The target is an addiction module antitoxin/putative RelE toxin-like protein (plasmid stabilization system) from Pasteurellaceae.

Target sequence: MLQLSPTNAYKRDFKKIASELMASAEYIEVMYCLMHQLPLAEKYKDHPLQGELQGFRDCHIKPDLVLIYAVENNLLRLVRLGSHSELFG

Starting nanobody, numbered sequentially along the chain: QVQLQESGGGLVQAGGSLRLSCAASGRTSSASANAWFRQTPGKEREFVAAIISSSGRTLYADSVKGRLTISRGNAKNTVSLQMNVLKPDDTAVYYCAAIFMNEVNIEIYWGQGTQVTVSS

Here is the predicted structure of the unmutated complex.
């Protein structure tokens, strides 16, 4: 099981939507799968990022709720959490 | 600490029903969600269903939608999984879980598991 390694940006992102996120079984399922390195269901659209974000992955906890993460040295690095426009816009 | 105990497992013929129950003791307040997972030999535990404490919202794995229902039980600090139209593929050890989460950590407490066996 991977250890969580959230960035300060992720922690701020989480706090902005904490109540909504704690009401999200999708977040629980995604986090469980990532921590155990299990495949995510197709609906989560997990895929690698390119360019400046090469080495990171993007998955969609909800259609407009994106998690940017990486797996490195037994760590699940949690980089950002938010809408497409907030993270990429 | 949180201690969880599942009950209600057993042997049932395909198409049949079972109701699993999970009783929590110890620190029972403040869990973010309760969930059911299942495991067959040689595989990792897989998500089955969850219910969110604050909202009562539920989520189901695609393989069980429409057949399994998670709910809060009648007794204090219990969670139930109603299992209908059971298939041999549902054969597994079913684990109840209590989930505590915040921006830095996710803790999952597991029960001991209860065996469900669905014969053809």
């Amino acid at each position: 099981m991977l250890q969580l390694s959230p960035t300060n940006a992720y922690k701020r992102d989480f706090k902005k939507i904490a109540s909504e996120l704690m009401a999200s079984a999708e977040y629980i399922e995604v986090m469980y799968c990532l921590m155990h390195q299990l495949p995510l269901a197709e609906k989560y659209k997990d895929h690698p990022l390119q360019g400046e974000l090469q080495g990171f992955r993007d998955c969609h906890i909800k259609p407009d709720l994106v998690l940017i993460y990486a797996v490195e040295n037994n760590l699940l690095r949690l980089v950002r959490l938010g809408s497409h426009s907030e993270l990429f816009g | 600490q949180v201690q969880l105990q599942e009950s209600g497992g057993g042997l049932v013929q395909a198409g049949g029903s079972l109701r699993l129950s999970c009783a929590a003791s110890g620190r029972t307040s403040s869990a973010s969600a309760n969930a059911w997972f299942r495991q067959t030999p040689g595989k990792e535990r897989e998500f089955v269903a969850a219910i969110i404490s604050s909202s009562g919202r539920t989520l189901y794995a695609d393989s069980v939608k429409g057949r399994l229902t998670i709910s809060r039980g009648n007794a204090k600090n219990t969670v139930s999984l109603q299992m209908n139209v059971l298939k041999p593929d549902d054969t597994a050890v079913y684990y109840c879980a209590a989930i505590f989460m915040n921006e830095v950590n996710i803790e999952i407490y597991w029960g001991q598991g209860t065996q469900v066996t669905v014969s053809s």

All structures and outcomes described here are computed predictions, unverified by experiment.

The first mutant changes binder isoleucine 52 to threonine and isoleucine 99 to lysine. Ile52, in CDR2, rests against target Ala23, Ser24 and Ala25, while Ile99, in CDR3, meets target Ile28. For binding, the pair is predicted to be detrimental. No reliable bound arrangement emerges. Both substitutions make nonpolar contacts more polar, and a charge beside target Ile28 may be especially costly.

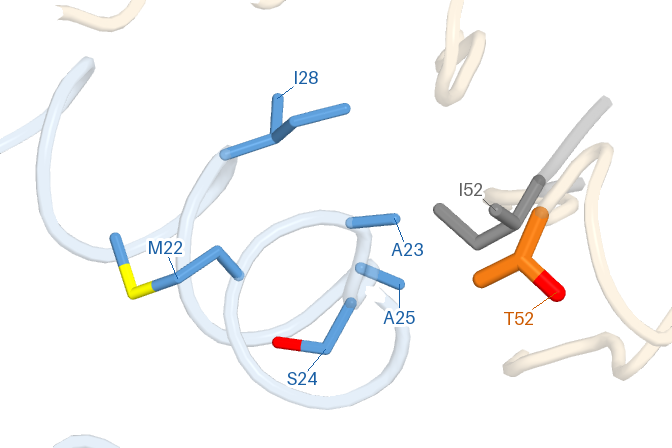
Isoleucine 52 to threonine near target Ala23, Ser24 and Ala25, with the old side chain gray, the new one orange and target residues blue. The close-ups each come from a single predicted structure, whose polar contacts are dashed; the text follows the consensus of the predictions, so the two can differ.

The next mutant combines isoleucine 52 to leucine with isoleucine 106 to leucine. Ile52 touches the same target stretch as before, and Ile106, in CDR3, lies against target Leu4, Met31 and Met35. In the model, the pair neither helps nor hurts binding, so the baseline, the best design so far, stands. Leu52 shifts to target Met22 and Ala23, and Leu106 keeps both methionines but loses Leu4. Preserving size and hydrophobicity probably makes the exchange tolerable.

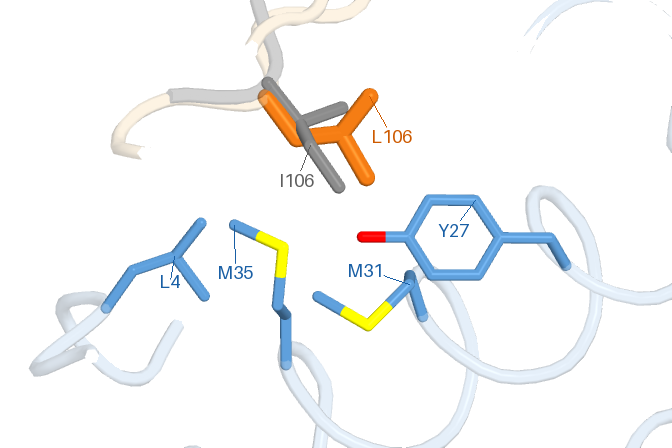
Isoleucine 106 to leucine, with target Leu4, Tyr27, Met31 and Met35.

Alanine 33 to tyrosine is tested with isoleucine 52 to valine. Ala33, in CDR1, only grazes target Ile28, whereas Ile52 covers target Ala23 to Ala25. This mutant looks like a better binder in the prediction and becomes the baseline. Tyr33 contacts target Ser24, Ala25 and Ile28 and hydrogen-bonds to the backbone of Leu21 and Ser24; Val52 retains Ala23 and Ala25. The ring plausibly fills vacant space while its hydroxyl reaches the loop, although the two substitutions are not separated here.

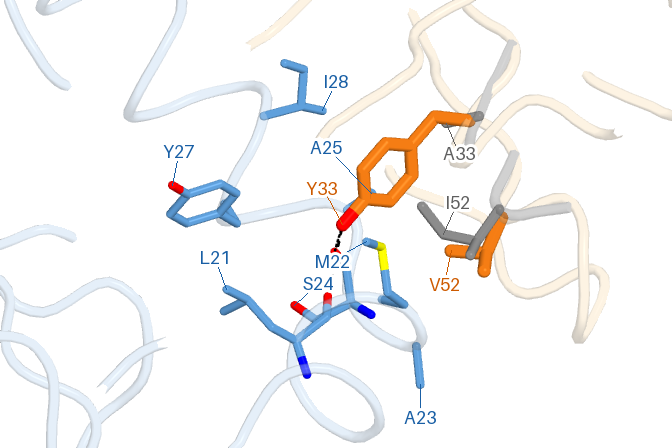
Alanine 33 to tyrosine and isoleucine 52 to valine, with target Leu21 to Ala25 and Ile28.

Another mutant pairs tyrosine 33 to alanine with glutamate 103 to valine. Tyr33 holds the contacts just described, and Glu103, in CDR3, lies along target Lys11, Phe14 and Lys15, forming a salt bridge with Lys15. If both are introduced, binding is expected to weaken. Ala33 keeps only target Ile28, and Val103 touches Tyr10, Lys11 and Phe14 but cannot pair with a charge. Binder Arg45 also loses its backbone hydrogen bond to target Tyr32. Any of these polar losses could contribute.

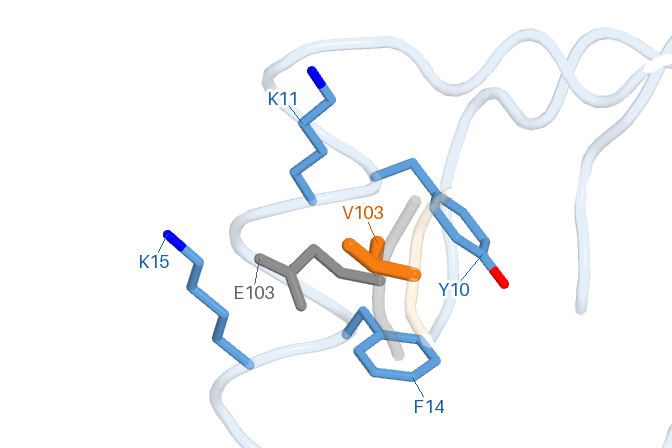
Glutamate 103 to valine, with target Tyr10, Lys11, Phe14 and Lys15.

Isoleucine 99 to asparagine is examined alone, at the binder's contact with target Ile28. This mutant is predicted to be a far weaker binder than the baseline, and the model cannot place it with confidence. Together with the earlier lysine, it suggests that position 99 needs a nonpolar side chain, either to meet target Ile28 or to support the base of CDR3.

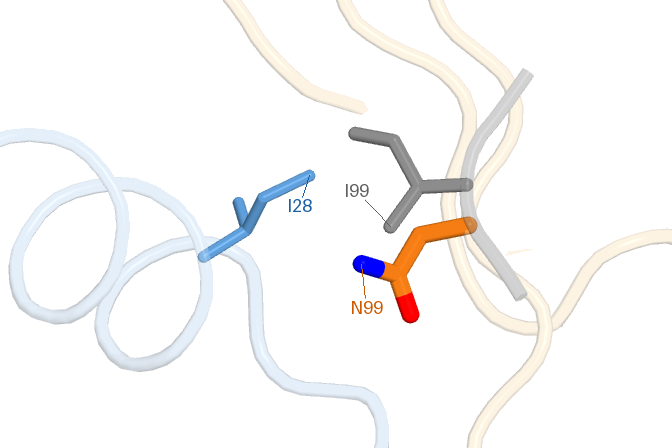
Isoleucine 99 to asparagine beside target Ile28.

Further along CDR3 come methionine 101 to tryptophan and asparagine 102 to histidine. Met101 sits against target Met22 and Tyr27, and Asn102 brushes target Phe14. According to the prediction, the mutant binds worse than the baseline. Trp101 adds target Phe14, while His102 finds no stable partner. Binder Val104 gains target Tyr10 and Phe14, but binder Glu103 loses its packing against Lys11, Phe14 and Lys15. The large ring may be displacing a useful neighbor.

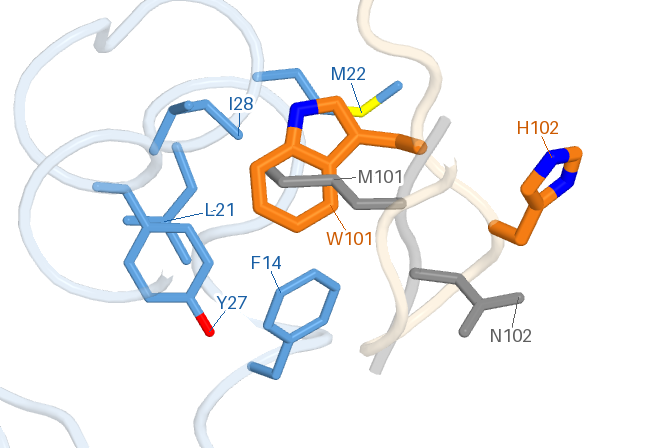
Methionine 101 to tryptophan and asparagine 102 to histidine, with target Phe14, Met22 and Tyr27.

Methionine 101 to aspartate is then combined with glutamate 103 to tyrosine. These sites provide the contact with target Met22 and Tyr27 and the salt bridge to target Lys15, respectively. The computed effect on binding is strongly detrimental, and no dependable complex is obtained. A likely explanation is that the negative charge leaves a site facing lysines and appears at one facing largely nonpolar groups.

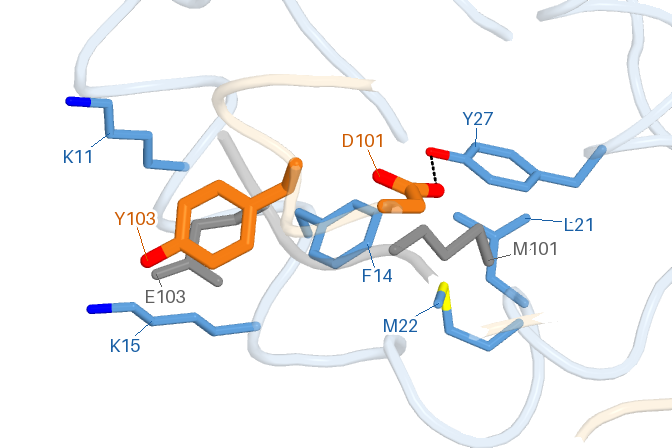
Methionine 101 to aspartate and glutamate 103 to tyrosine, with target Lys11, Phe14, Lys15, Met22 and Tyr27.

The following mutant carries leucine 59 to isoleucine and isoleucine 108 to valine. Leu59, in CDR2, contacts target Ala25, Glu26 and Glu29, and Ile108, in CDR3, lightly touches target Tyr32. Evaluated in the model, these substitutions hurt binding. Ile59 loses target Glu29, Val108 makes no persistent contact, and binder Arg45 gives up its backbone hydrogen bond to Tyr32. Although contacts form elsewhere, altered branching and shorter reach may loosen this side of the interface.

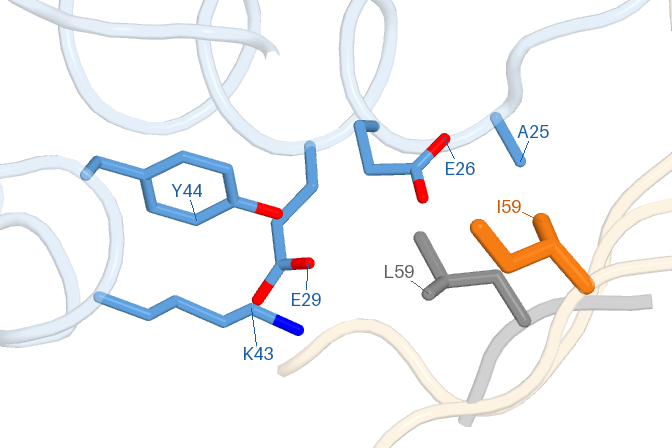
Leucine 59 to isoleucine, with target Ala25, Glu26, Glu29 and Lys43.

Tyrosine 33 to serine is paired with arginine 57 to tryptophan. Tyr33 bonds to the backbone of target Leu21 and Ser24 and reaches Ile28, while Arg57, in CDR2, lies near the like charge of target Lys62. The modelled mutant looks like a much worse binder than the baseline, with no well-defined position on the target. Any relief of repulsion seems outweighed by the loss of the tyrosine ring, the bulk of tryptophan, or both.

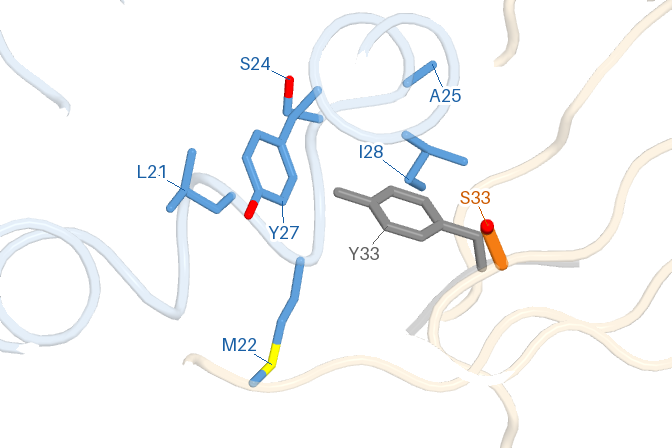
Tyrosine 33 to serine, with target Leu21, Ser24, Ala25 and Ile28.

Back in CDR3, asparagine 105 to aspartate accompanies isoleucine 106 to threonine. Asn105 skims target Leu4, and Ile106 contacts target Leu4 and Met31. With both in place, binding is expected to weaken sharply. The model again gives no trustworthy complex. A carboxylate and a hydroxyl probably suit this hydrophobic patch poorly, since each would shed water without gaining a polar partner.

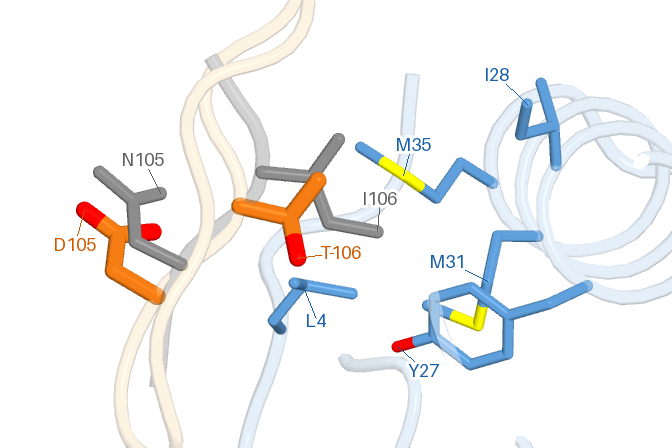
Asparagine 105 to aspartate and isoleucine 106 to threonine, with target Leu4, Met31 and Met35.

Asparagine 105 to serine alone alters the same marginal contact with target Leu4. The mutant is predicted to be a far stronger binder and becomes the baseline. Ser105 itself still only skims Leu4, so its own contacts do not explain the gain. Elsewhere, binder Tyr33 trades its hydrogen bonds to target Leu21 and Ser24 for one to the Met22 backbone, and binder framework residue Phe47 gains target Ala25 and Ile28. A small, uncharged residue may let CDR3 settle differently and reseat the nanobody.

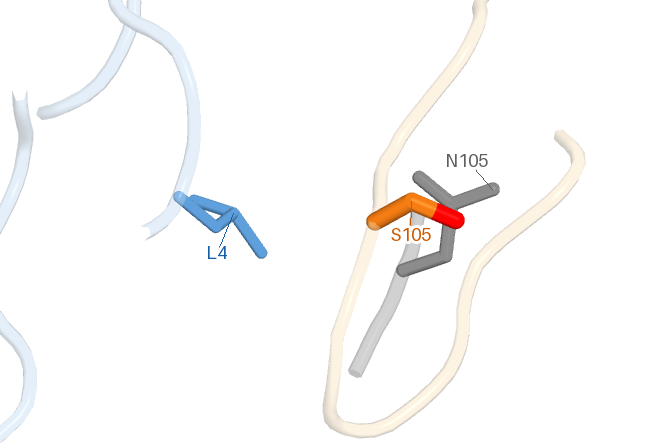
Asparagine 105 to serine beside target Leu4.

On this background, methionine 101 to alanine is combined with isoleucine 106 to phenylalanine. Met101 contacts target Met22 and Tyr27, and Ile106 contacts target Leu4, Met31 and Met35. According to the prediction, this mutant binds better, and both substitutions are carried forward. Ala101 retains only faint contacts, Phe106 lies against target Tyr27, Ile28 and Met31, and binder Glu103 gains packing against target Lys15. Shrinking one side chain may give the other's ring room on the helix, though neither is tested alone.

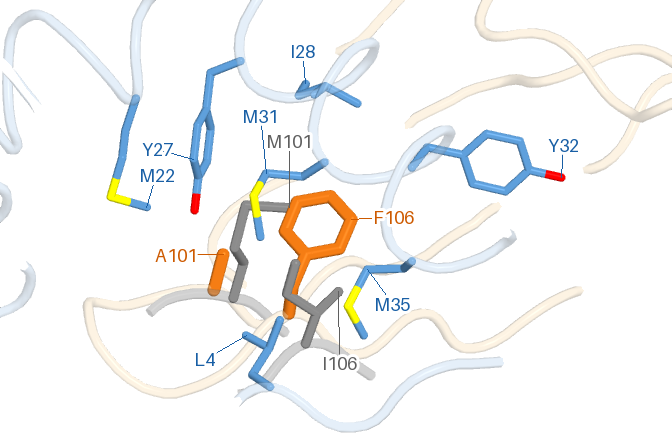
Methionine 101 to alanine and isoleucine 106 to phenylalanine, with target Met22, Tyr27, Ile28 and Met31.

Serine 32 to asparagine is tested with phenylalanine 106 to leucine. Ser32, in CDR1, just reaches target Met22, and Phe106 covers target Tyr27, Ile28 and Met31. For binding, the pair is predicted to be highly detrimental. Asn32 presses more closely on Met22, and Leu106 exchanges Tyr27 for Met35. Binder Tyr33 loses its bond to target Met22, and binder Phe47 leaves target Ala25 and Ile28. Leucine earlier appeared comparable to isoleucine here, but it may not replace an aromatic ring once position 101 is small.

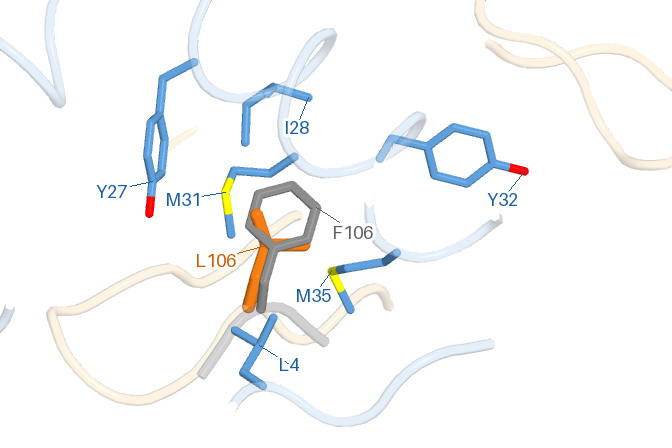
Phenylalanine 106 to leucine, with target Tyr27, Ile28, Met31 and Met35.

Another mutant joins leucine 59 to lysine with phenylalanine 106 to methionine. Leu59 now lies along target Ala23 to Ala25, and Phe106 against target Tyr27, Ile28 and Met31. When modelled, these substitutions hurt binding badly. Lys59 touches target Ala25 and Glu26 but approaches the positive charge of Lys43, and Met106 exchanges Ile28 for Met35. Binder Tyr33 reverts to its earlier hydrogen bonds. Charge repulsion and the loss of a rigid ring are both plausible causes.

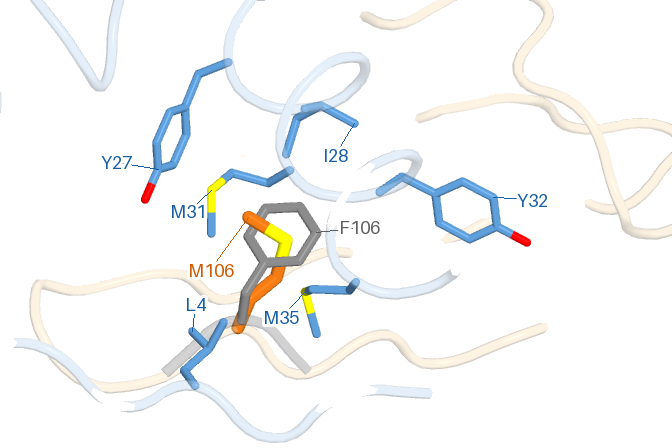
Phenylalanine 106 to methionine, with target Tyr27, Ile28, Met31 and Met35.

Alanine 101 to phenylalanine is paired with valine 104 to serine. Ala101 is in slight contact with target Met22 and Tyr27, while Val104 rests on target Pro6 and Lys11. In the prediction, this looks like a much worse binder than the baseline. Phe101 contacts target Phe14, Met22 and Tyr27, but Ser104 makes only glancing contacts and binder Phe106 loses target Ile28. As with tryptophan, a ring at 101 may disturb its neighbors, and serine also removes a hydrophobic support.

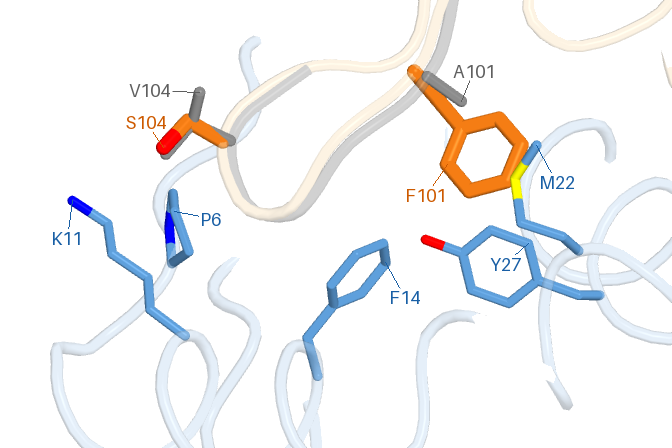
Alanine 101 to phenylalanine and valine 104 to serine, with target Pro6, Lys11, Phe14, Met22 and Tyr27.

Tyrosine 33 to serine is also examined by itself. In this baseline, Tyr33 contacts target Met22 and Ile28 and hydrogen-bonds to the Met22 backbone. If serine is introduced, binding is expected to weaken greatly. Ser33 keeps only Ile28, binder Phe47 loses target Ala25 and Ile28, and binder Arg57 moves near target Lys62. This single substitution shows the importance of the tyrosine in the model: serine offers a hydroxyl too, but apparently lacks the reach and surface to use it.

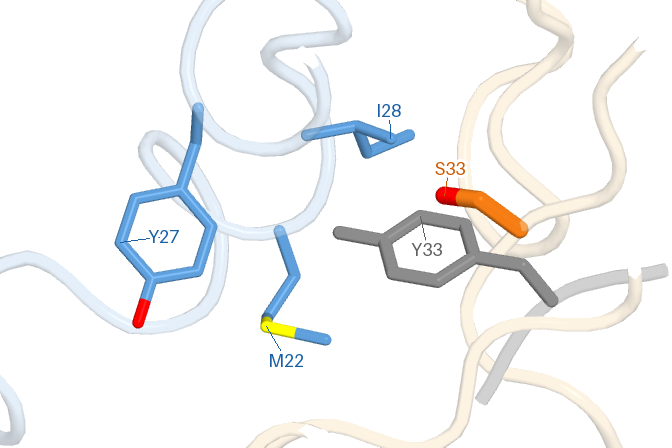
Tyrosine 33 to serine, with target Met22, Tyr27 and Ile28.

The best design overall carries alanine 33 to tyrosine, isoleucine 52 to valine, methionine 101 to alanine, asparagine 105 to serine and isoleucine 106 to phenylalanine. Its interface is modelled with confidence, and it is predicted to bind far better than the starting nanobody.

Final sequence: QVQLQESGGGLVQAGGSLRLSCAASGRTSSASYNAWFRQTPGKEREFVAAIVSSSGRTLYADSVKGRLTISRGNAKNTVSLQMNVLKPDDTAVYYCAAIFANEVSFEIYWGQGTQVTVSS

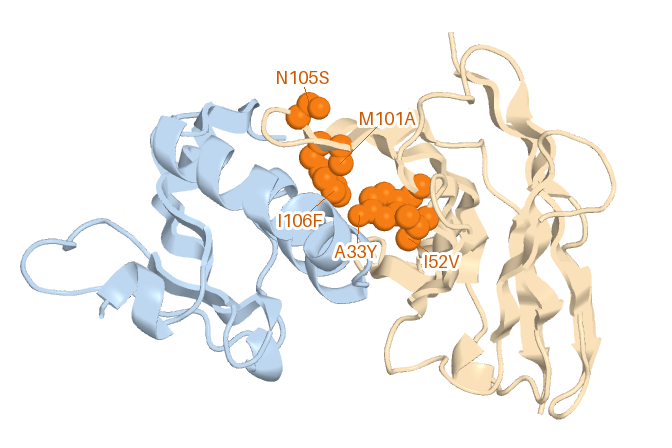
The final complex, with the target pale blue, the binder pale orange and side chains that differ from the start as orange spheres.

The predictions favor a binder that covers the target's hydrophobic surface from Met22 to Tyr32, with a few well-placed polar contacts. On the binder, they favor tyrosine at 33 to reach the Met22 backbone, a nonpolar residue at 99, and phenylalanine at 106 against Tyr27, Ile28 and Met31, accompanied by alanine at 101. Serine is preferred at 105, probably for an indirect reason. Binder Phe47 and Leu59 cover the region around target Ala25, and binder Phe37, Ile108 and Trp110 surround target Tyr32. At the edges, binder Val104 meets target Pro6 and Lys11, while binder Glu103 and Asp62 form salt bridges with target Lys15 and Lys43, respectively.

The same predictions argue against shortening binder residue 33 or placing polar groups at 99. Less certainly, since these substitutions come in pairs, they disfavor large rings or aspartate at 101, aspartate at 105, polar residues at 104 or 106, lysine at 59, and loss of the acid at 103. Extra contacts at one position appear worthwhile only when its neighbors keep their own fit.